Scientist: The target is a bacterial TfoX N-terminal domain-containing protein: MTYSKEVETSIDGLIQSWPDIEKKEMFGALCYLTRGNMCFGIWQEYLIVRTGPELADRRLGEENVRPFEVTGRQMKGWVMVGREALEAETNLGEWLEIGKSFAQSLPEKG

The starting binder is a nanobody, numbered sequentially along its chain: DVQLVESGGGLVQPGGSLRLSCAASESISSLLAVAWYRQGPGEQRELVAVIFRRGDTVYADSVKGRFTISRDNAKNMVYLLMSNLRPEDTAVYYCNRNYDGPWGQGTQVTVSS

Predicted starting complex, target first:
């Protein structure tokens, strides 16, 4: 396994009342999707959040918020949030709300 | 259990403006997010806009540049300012804590010539 079960447990406790969330394992990560669009996911100890480009640009200046990169290329509109920033339940909750809200703003994929 | 009540809908011509209000029964300063959704005839409910506790916002692409979500913590209000309205904006609009339910009665917005 290449994702933290502890982080998964924390997420699942916070989102248990959320409708239309699907969990899917992909490429060693655990992904949470709404209507076919990824909201956030877990890779190793990190939370990967789909924020959209504008919010990502604003939040990348924060400690423990880093660019999300795939094959050495930054994925615009995505961030990696380090474990330390996820320890406070309200911080984790806000990141989850951001990812869900952005995914909900996108056309449904099926 | 925070109650959110929508108001401000109405009939408007294309190109017109409306401001929707979302009144909260308790302080909104502790809510992580407050969102506006809409449901048109025969359609699924869709996200329109969200405002987060820290003031960040998210908008659906279909409304970007035309709608503005804002909050007034002192009045326990969240607003949706809708400008340059189009017939496809016709829907019942709901405010919610960014969860699917319970939903209020909503407020009807009708954009028609």
């Amino acid at each position: 396994m290449t994702y933290s079960k502890e982080v998964e447990t924390s997420i699942d406790g916070l989102i248990q009342s959320w409708p239309d969330i699907e969990k899917k394992e992909m490429f060693g990560a655990l992904c949470y999707l709404t209507r076919g669009n990824m909201c956030f996911g877990i890779w190793q100890e990190y939370l990967i959040v789909r924020t959209g480009p504008e919010l990502a640009d604003r939040r990348l200046g924060e400690e423990n918020v880093r660019p999300f990169e795939v094959t050495g290329r930054q994925m615009k509109g995505w961030v990696m949030v380090g474990r330390e920033a996820l320890e406070a339940e309200t911080n984790l909750g806000e990141w989850l709300e951001i990812g869900k809200s952005f995914a909900q703003s996108l056309p449904e994929k099926g | 259990d925070v109650q959110l009540v929508e108001s401000g809908g109405g009939l408007v011509q294309p190109g017109g403006s409306l401001r929707l209000s979302c009144a909260a029964s308790e302080s909104i300063s502790s809510l992580l997010a407050v969102a506006w959704y809409r449901q048109g005839p025969g359609e699924q409910r869709e996200l329109v806009a969200v405002i987060f506790r820290r003031g960040d916002t998210v908008y659906a692409d279909s409304v970007k540049g035309r709608f503005t979500i804002s909050r007034d913590n002192a009045k326990n209000m969240v607003y949706l300012l809708m400008s340059n309205l189009r017939p496809e904006d016709t829907a019942v609009y709901y405010c919610n804590r960014n969860y699917d339910g319970p939903w209020g009665q909503g407020t009807q917005v009708t954009v028609s010539s």

Whether a substitution helps or hurts binding is a computed prediction, as are the structures, and no measurement confirms either.

In the first round, is the nanobody's p.Tyr99Trp variant, in CDR3, predicted to be the better binder?

Colleague: No, it is predicted comparable, so the starting design remains the incumbent. The tyrosine rests against the target's Trp18, whereas the larger tryptophan lies against its Lys100 and Gln104. Binder Arg53 also gains a salt bridge to target Glu94, but the rearrangement brings no net benefit.

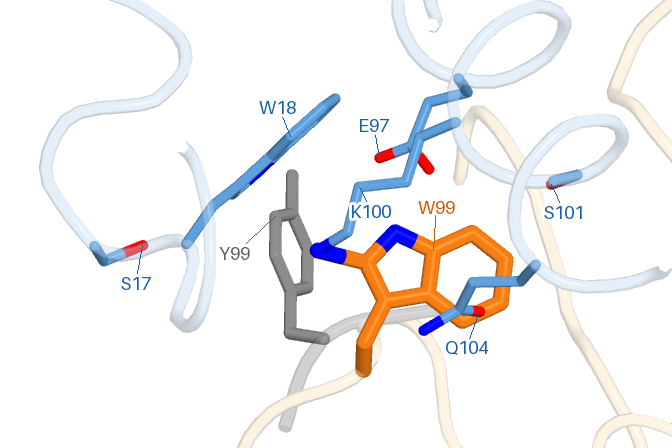
The p.Tyr99Trp site, with the old side chain gray, the new one orange, and target residues including Trp18, Lys100 and Gln104 blue. Here and below, any dashes link polar atoms that lie close in one sampled model; the text counts only contacts that most of the models share.

Scientist: Would p.Arg54Tyr, in CDR2, leave the nanobody binding any differently?

Colleague: Yes, far more weakly by prediction, and it is dropped. The arginine forms a salt bridge with the target's Glu62 and leans on its Glu94, although the like-charged Arg59 is close by. The variant cannot be placed reliably on the target. A neutral ring cannot replace that charge pairing, which probably explains the loss.

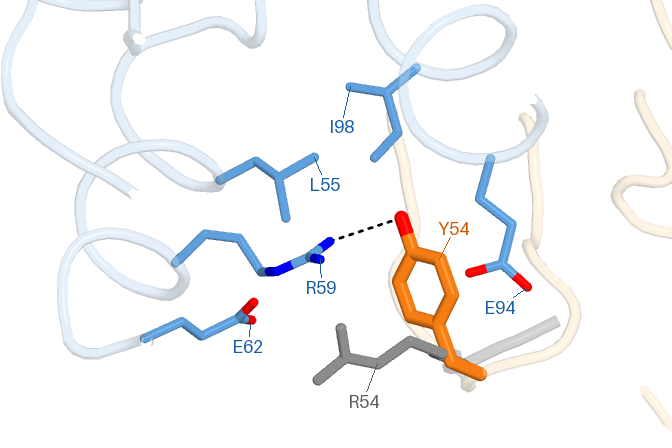
The p.Arg54Tyr substitution beside target Arg59, Glu62 and Glu94.

Scientist: Does p.Phe52Tyr, also in CDR2, leave binding intact?

Colleague: No, it is predicted to impair binding, so the phenylalanine stays. Its ring sits against the target's helical residues Glu97, Ile98 and Ser101, and with tyrosine the modelled arrangement becomes uncertain. Only a hydroxyl is added, which suggests that this spot lacks either room or a partner for it.

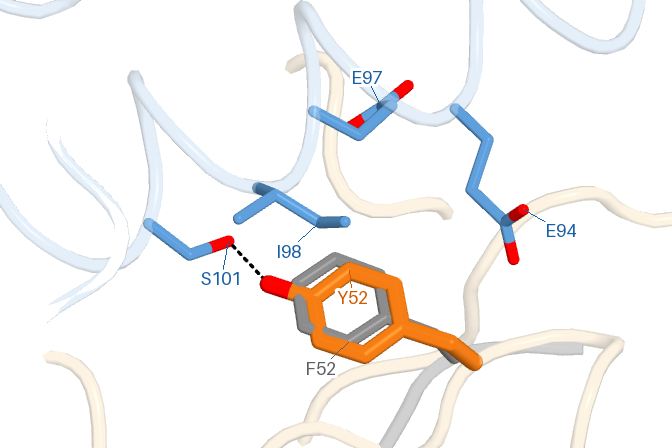
The p.Phe52Tyr substitution with target Glu97, Ile98 and Ser101.

Scientist: What's the effect of p.Tyr59Ile in CDR2?

Colleague: Positive, in the prediction, and this becomes the incumbent. The tyrosine only grazes the target's Ser105, and isoleucine makes no lasting contact. A close approach between like charges, binder Asp100 and target Asp20, disappears elsewhere, but the contacts don't really explain the gain.

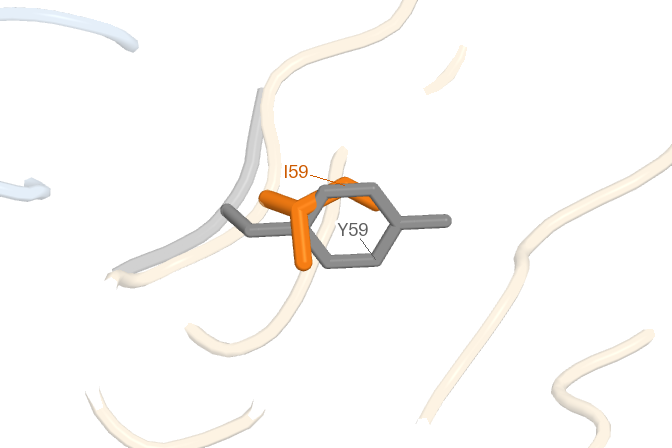
The p.Tyr59Ile substitution, with no target residue near enough to draw.

Scientist: Does p.Ile59Val/p.Tyr99Trp weaken binding?

Colleague: No, it is predicted to strengthen it, and both substitutions are carried forward. Neither isoleucine nor valine at 59 holds on to the target. In the Ile59 design, binder Tyr99 lies against target Lys100 and Gln104 and hydrogen-bonds to Ser101. Tryptophan keeps the packing, extends it to Trp18 and Pro19, and hydrogen-bonds to Glu97 instead. That broader coverage may help, but the two substitutions arrive together, so neither can claim the credit.

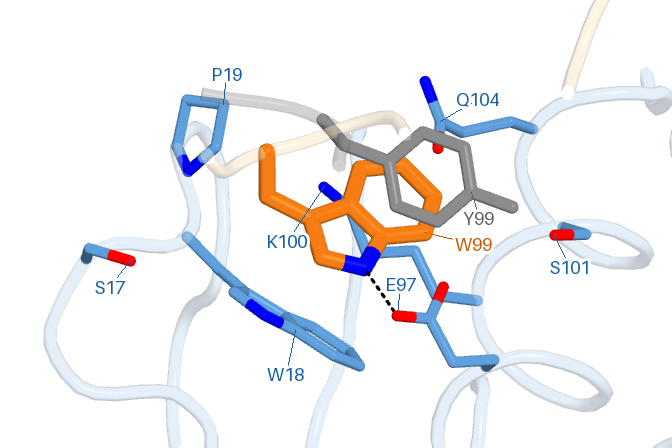
The p.Tyr99Trp substitution among target Trp18, Pro19, Glu97, Lys100 and Gln104.

Scientist: Is p.Asp56Lys/p.Asn98Tyr, spanning CDR2 and CDR3, predicted to bind better than the incumbent?

Colleague: No, it is predicted far worse and is discarded. Binder Asp56 rests on the target's Leu55 and forms salt bridges with its Arg58 and Arg59, while binder Asn98 has no persistent partner. The variant finds no convincing placement. A lysine facing those arginines should be repelled, though the bulky tyrosine could also contribute.

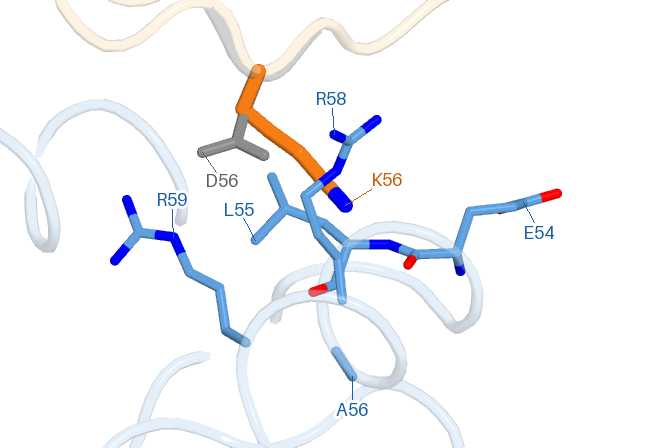
The p.Asp56Lys substitution, laid onto the earlier design's pose, near target Leu55, Arg58 and Arg59.

Scientist: Would p.Trp99Met change how the nanobody binds?

Colleague: Yes, it is expected to bind more weakly, so tryptophan stays. Methionine keeps none of the indole's contacts with target Trp18, Pro19, Glu97, Lys100 and Gln104. Binder Asn98 picks up hydrogen bonds to target Glu97, Lys100 and Ser101, but these apparently cannot make up for a broad, flat ring.

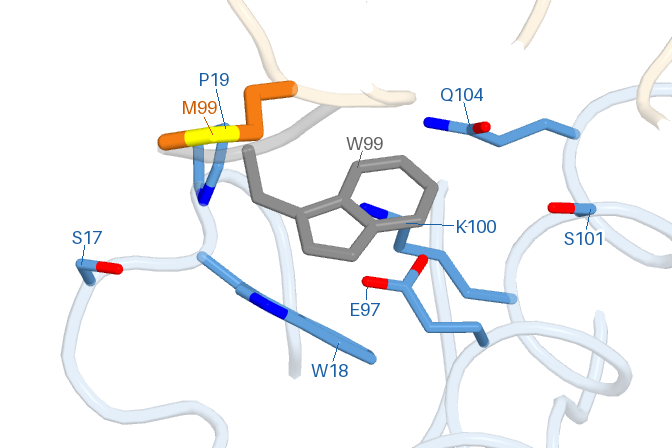
The p.Trp99Met substitution with target Trp18, Pro19, Lys100 and Gln104.

Scientist: Does p.Asp56Leu leave binding intact?

Colleague: No, predicted binding is badly impaired, and the aspartate is kept. With leucine, the complex has no dependable model. Leucine could in principle pack against target Leu55, and it removes a like charge near Glu94, but it cannot pair with Arg58 and Arg59. Those salt bridges appear to matter much more.

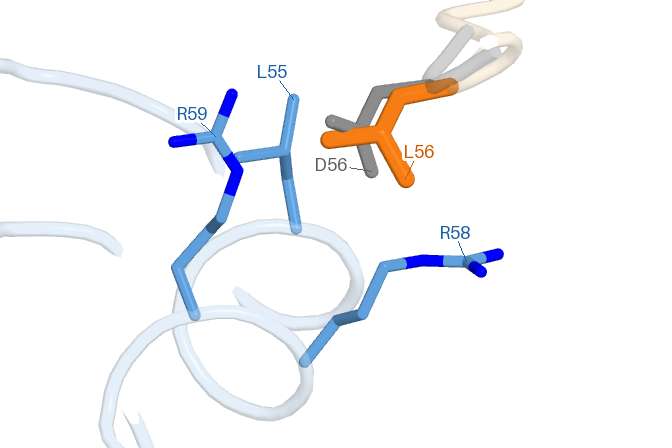
The p.Asp56Leu substitution, superimposed on the earlier design's pose, beside target Leu55, Arg58 and Arg59.

Scientist: What does p.Arg53Tyr in CDR2 do to binding?

Colleague: Negative, as computed, and it is not kept. The arginine only brushes target Thr90, Asn91 and Glu94. Tyrosine settles against Glu94, while binder Val58 loses contact with target Phe102. A positive charge near the glutamate may be worth more than the added packing.

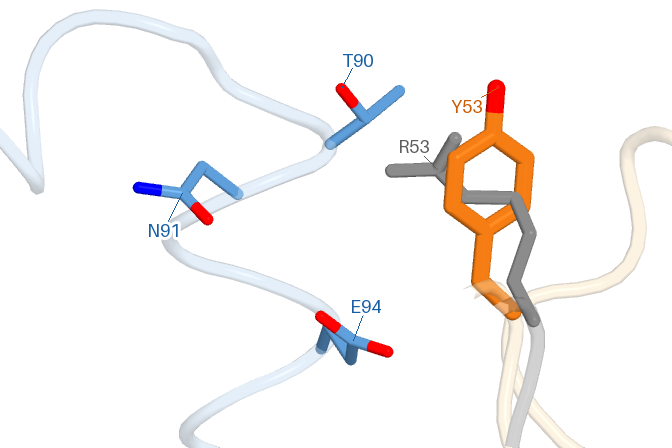
The p.Arg53Tyr substitution near target Thr90, Asn91 and Glu94.

Scientist: Does p.Leu32Phe, in CDR1, weaken binding?

Colleague: Yes, greatly, according to the prediction, so leucine remains. It fits against the target's Thr90 and Gly93, where the lack of a glycine side chain lets it approach the helix closely. The phenylalanine variant has no well-defined position on the target, possibly because the rigid ring is too large for that fit.

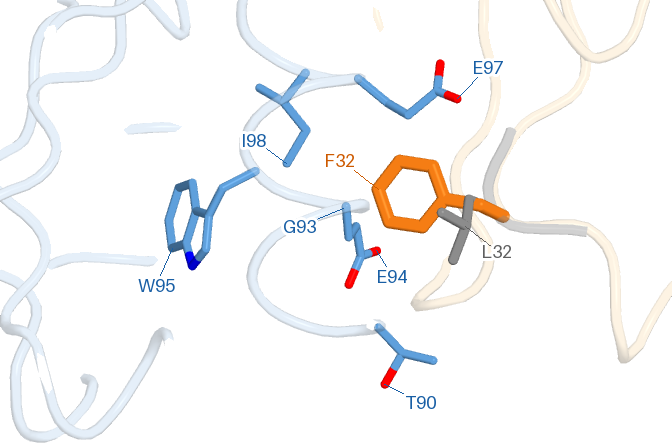
The p.Leu32Phe substitution, placed on the earlier design's pose, with target Thr90, Gly93 and Glu97.

Scientist: Is the p.Asn98Gly variant predicted to be the better binder?

Colleague: No, it is predicted worse, and the incumbent stands. The asparagine has no consistent target contact here, and glycine just skims target Lys100, so contacts offer little explanation. Glycine may loosen CDR3 right beside the binder's Trp99.

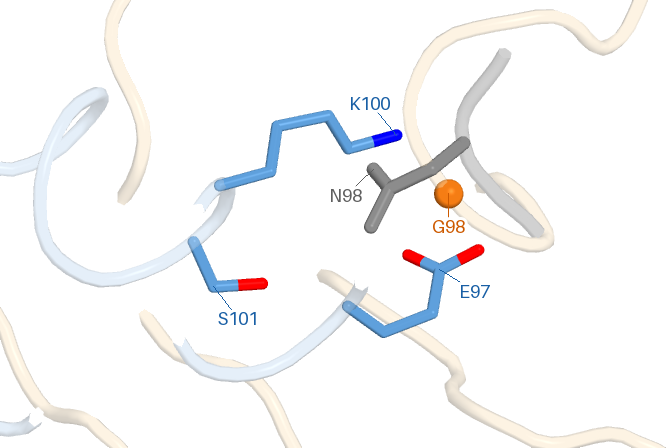
The p.Asn98Gly substitution near target Glu97, Lys100 and Ser101.

Scientist: Would p.Phe52His/p.Trp99Tyr bind any differently from the incumbent?

Colleague: Yes, more weakly in the prediction, and neither is adopted. Histidine retains contact with target Glu97 and Ile98 and hydrogen-bonds to Ser101, but loses the phenylalanine's contact with Glu94. Tyrosine at 99 keeps only target Trp18. Binder Leu32, Leu47 and Arg54 each give up a contact too. The interface thins at both sites, and the cost cannot be assigned to either alone.

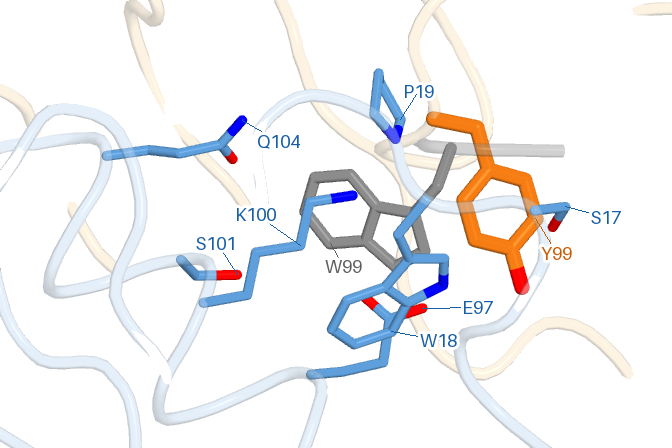
The p.Trp99Tyr half of the pair, with target Trp18, Pro19, Lys100 and Gln104.

Scientist: Does p.Ala33Arg, in CDR1, leave binding intact?

Colleague: Yes, and it is predicted to improve it greatly, giving a new incumbent. Alanine simply touches the target's Glu97. Arginine keeps that contact and reaches on to hydrogen-bond with Ser101. The binder's framework Tyr37 also gains packing and a hydrogen bond with target Gln104, while binder Leu47 loses touch with Ser101. A long, positive side chain plausibly suits this spot beside a glutamate.

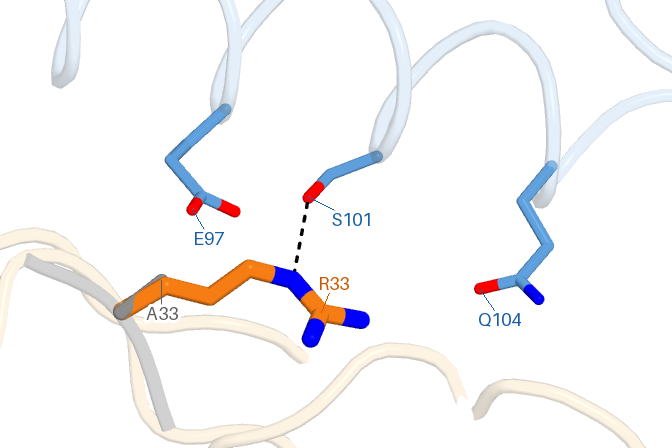
The p.Ala33Arg substitution with target Glu97, Ser101 and Gln104.

Scientist: What's the effect of p.Val58Leu in CDR2?

Colleague: Positive, as modelled, and it joins the incumbent. Valine reaches the target's Phe102, and leucine covers both Phe102 and Ser101. The longer hydrophobic side chain seems to fill the space against the helix better, even though binder Asp100 slips away from target Pro19.

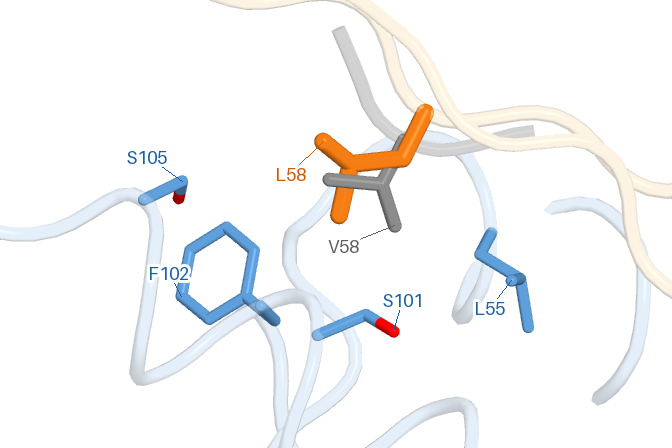
The p.Val58Leu substitution beside target Ser101 and Phe102.

Scientist: Does p.Phe52Ile/p.Asp100Ser weaken binding?

Colleague: Yes, it is predicted to, and the pair is set aside. Binder Phe52 now spans target Leu55, Glu94, Glu97, Ile98 and Ser101, whereas isoleucine reaches only Glu94 and Ile98. Binder Leu32 also loses target Thr90. At CDR3 position 100, aspartate and serine are both marginal neighbours of target Pro19. Losing the ring is the likelier cause, but this round doesn't isolate it.

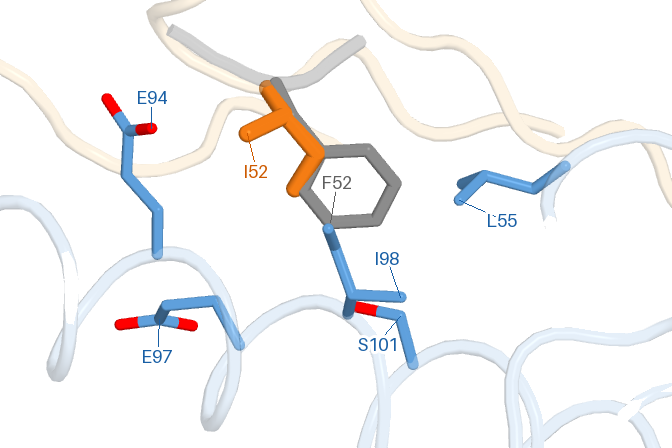
The p.Phe52Ile substitution among target Leu55, Glu94, Glu97, Ile98 and Ser101.

Scientist: Is p.Trp99Tyr, on its own, predicted to give the better binder?

Colleague: No, it is predicted comparable, so tryptophan is retained. Tyrosine preserves the packing with target Trp18, Pro19 and Lys100 and hydrogen-bonds to Glu97 and Ser101. It gives up target Gln104, but binder Arg33 gains a hydrogen bond there. As in the first round, either aromatic appears to serve.

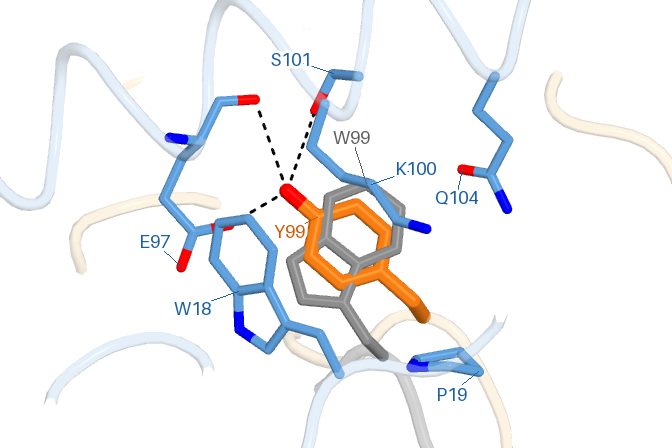
The p.Trp99Tyr substitution with target Trp18, Pro19, Glu97, Lys100 and Ser101.

Scientist: Would p.Leu58Asp make any difference to binding?

Colleague: Yes, the nanobody is expected to bind far more weakly, and leucine stays. Where leucine lies against target Ser101 and Phe102, aspartate leaves the complex without a trustworthy arrangement. Burying a charge against an aromatic ring is probably costly, which fits the preference for a hydrophobic residue here.

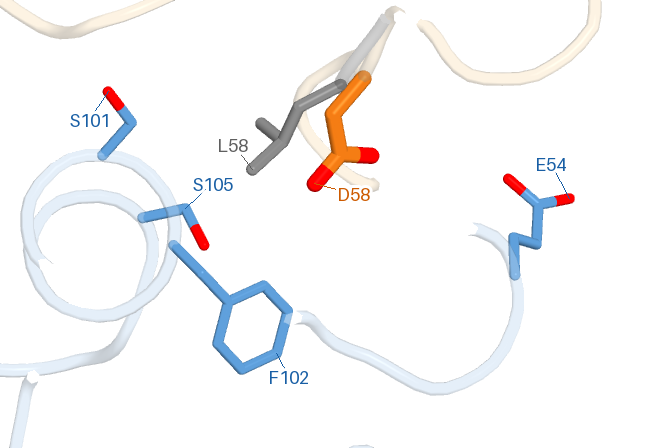
The p.Leu58Asp substitution, overlaid on the earlier design's pose, near target Ser101 and Phe102.

Scientist: Does p.Arg33Lys leave binding intact?

Colleague: Yes, predicted binding is essentially untouched, and the incumbent keeps arginine. Lysine still lies along target Glu97, trading the hydrogen bond to Ser101 for a salt bridge with that glutamate. Binder Tyr37 loses target Gln104, and binder Leu47 shifts from target Ser105 to Ser101. Length and positive charge seem to count for more than the exact hydrogen bonds.

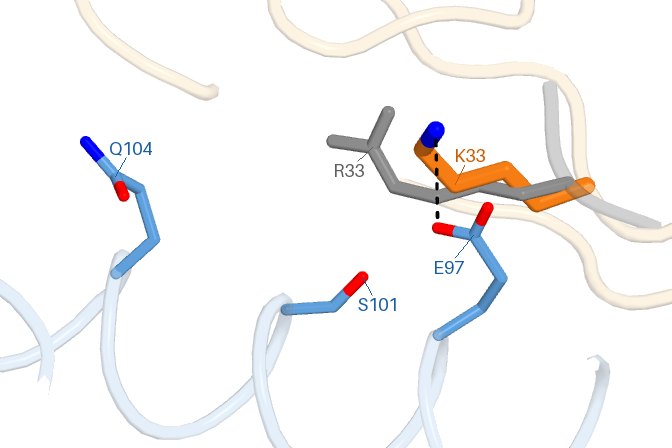
The p.Arg33Lys substitution beside target Glu97, Ser101 and Gln104.

Scientist: And the effect of p.Trp99Ile?

Colleague: Negative, by a large predicted margin, so it is not kept. Isoleucine touches only target Lys100, losing Trp18, Pro19, Ser101, Gln104 and the hydrogen bond to Glu97. Small packing gains by binder Leu32 and Asp100 don't compensate. Taken with methionine, this suggests that an aromatic ring is needed to bridge the target's loop and helix.

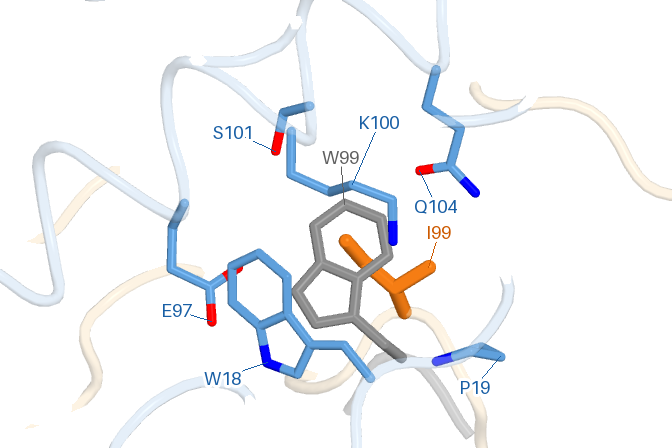
The p.Trp99Ile substitution with target Trp18, Pro19, Glu97, Lys100 and Gln104.

Scientist: Which design comes out best overall?

Colleague: The one carrying p.Ala33Arg/p.Val58Leu/p.Tyr59Val/p.Tyr99Trp relative to the start. It is predicted to bind far better than the starting nanobody, with a confidently modelled interface.

Its sequence is: DVQLVESGGGLVQPGGSLRLSCAASESISSLLRVAWYRQGPGEQRELVAVIFRRGDTLVADSVKGRFTISRDNAKNMVYLLMSNLRPEDTAVYYCNRNWDGPWGQGTQVTVSS

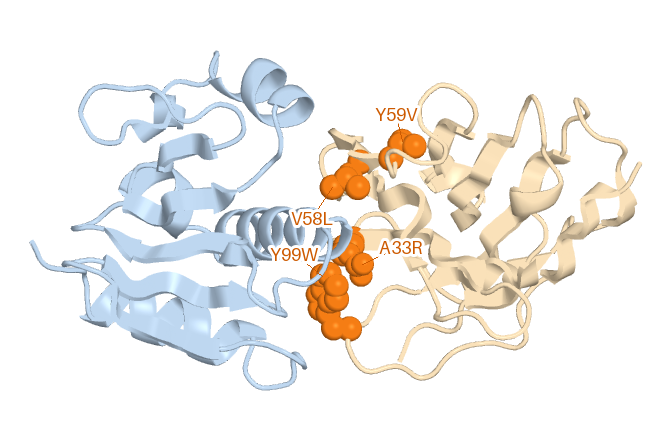
The whole final complex, with the target pale blue, the binder pale orange and the side chains that differ from the start as orange spheres.

Scientist: What does this target want from a binder?

Colleague: The predictions favor close coverage of the target's helical face from Thr90 to Ser105. On the binder, that means leucine at 32 against target Gly93, phenylalanine at 52 over Ile98, and leucine at 58 against Phe102. Binder position 33 favors arginine or lysine beside target Glu97, and position 99 favors tryptophan or tyrosine, reaching from that helix to the loop at Trp18 and Pro19.

They also favor matched charges in CDR2: binder Asp56 facing target Arg58 and Arg59, binder Arg54 facing Glu62, and binder Arg53 near Glu94. Binder position 59 does well with isoleucine or valine, for reasons the contacts leave unclear.

The binder changes they argue against are removing those CDR2 charges, putting phenylalanine at 32, adding a hydroxyl to the ring at 52, placing an acid at 58 or glycine at 98, and giving up the aromatic ring at 99.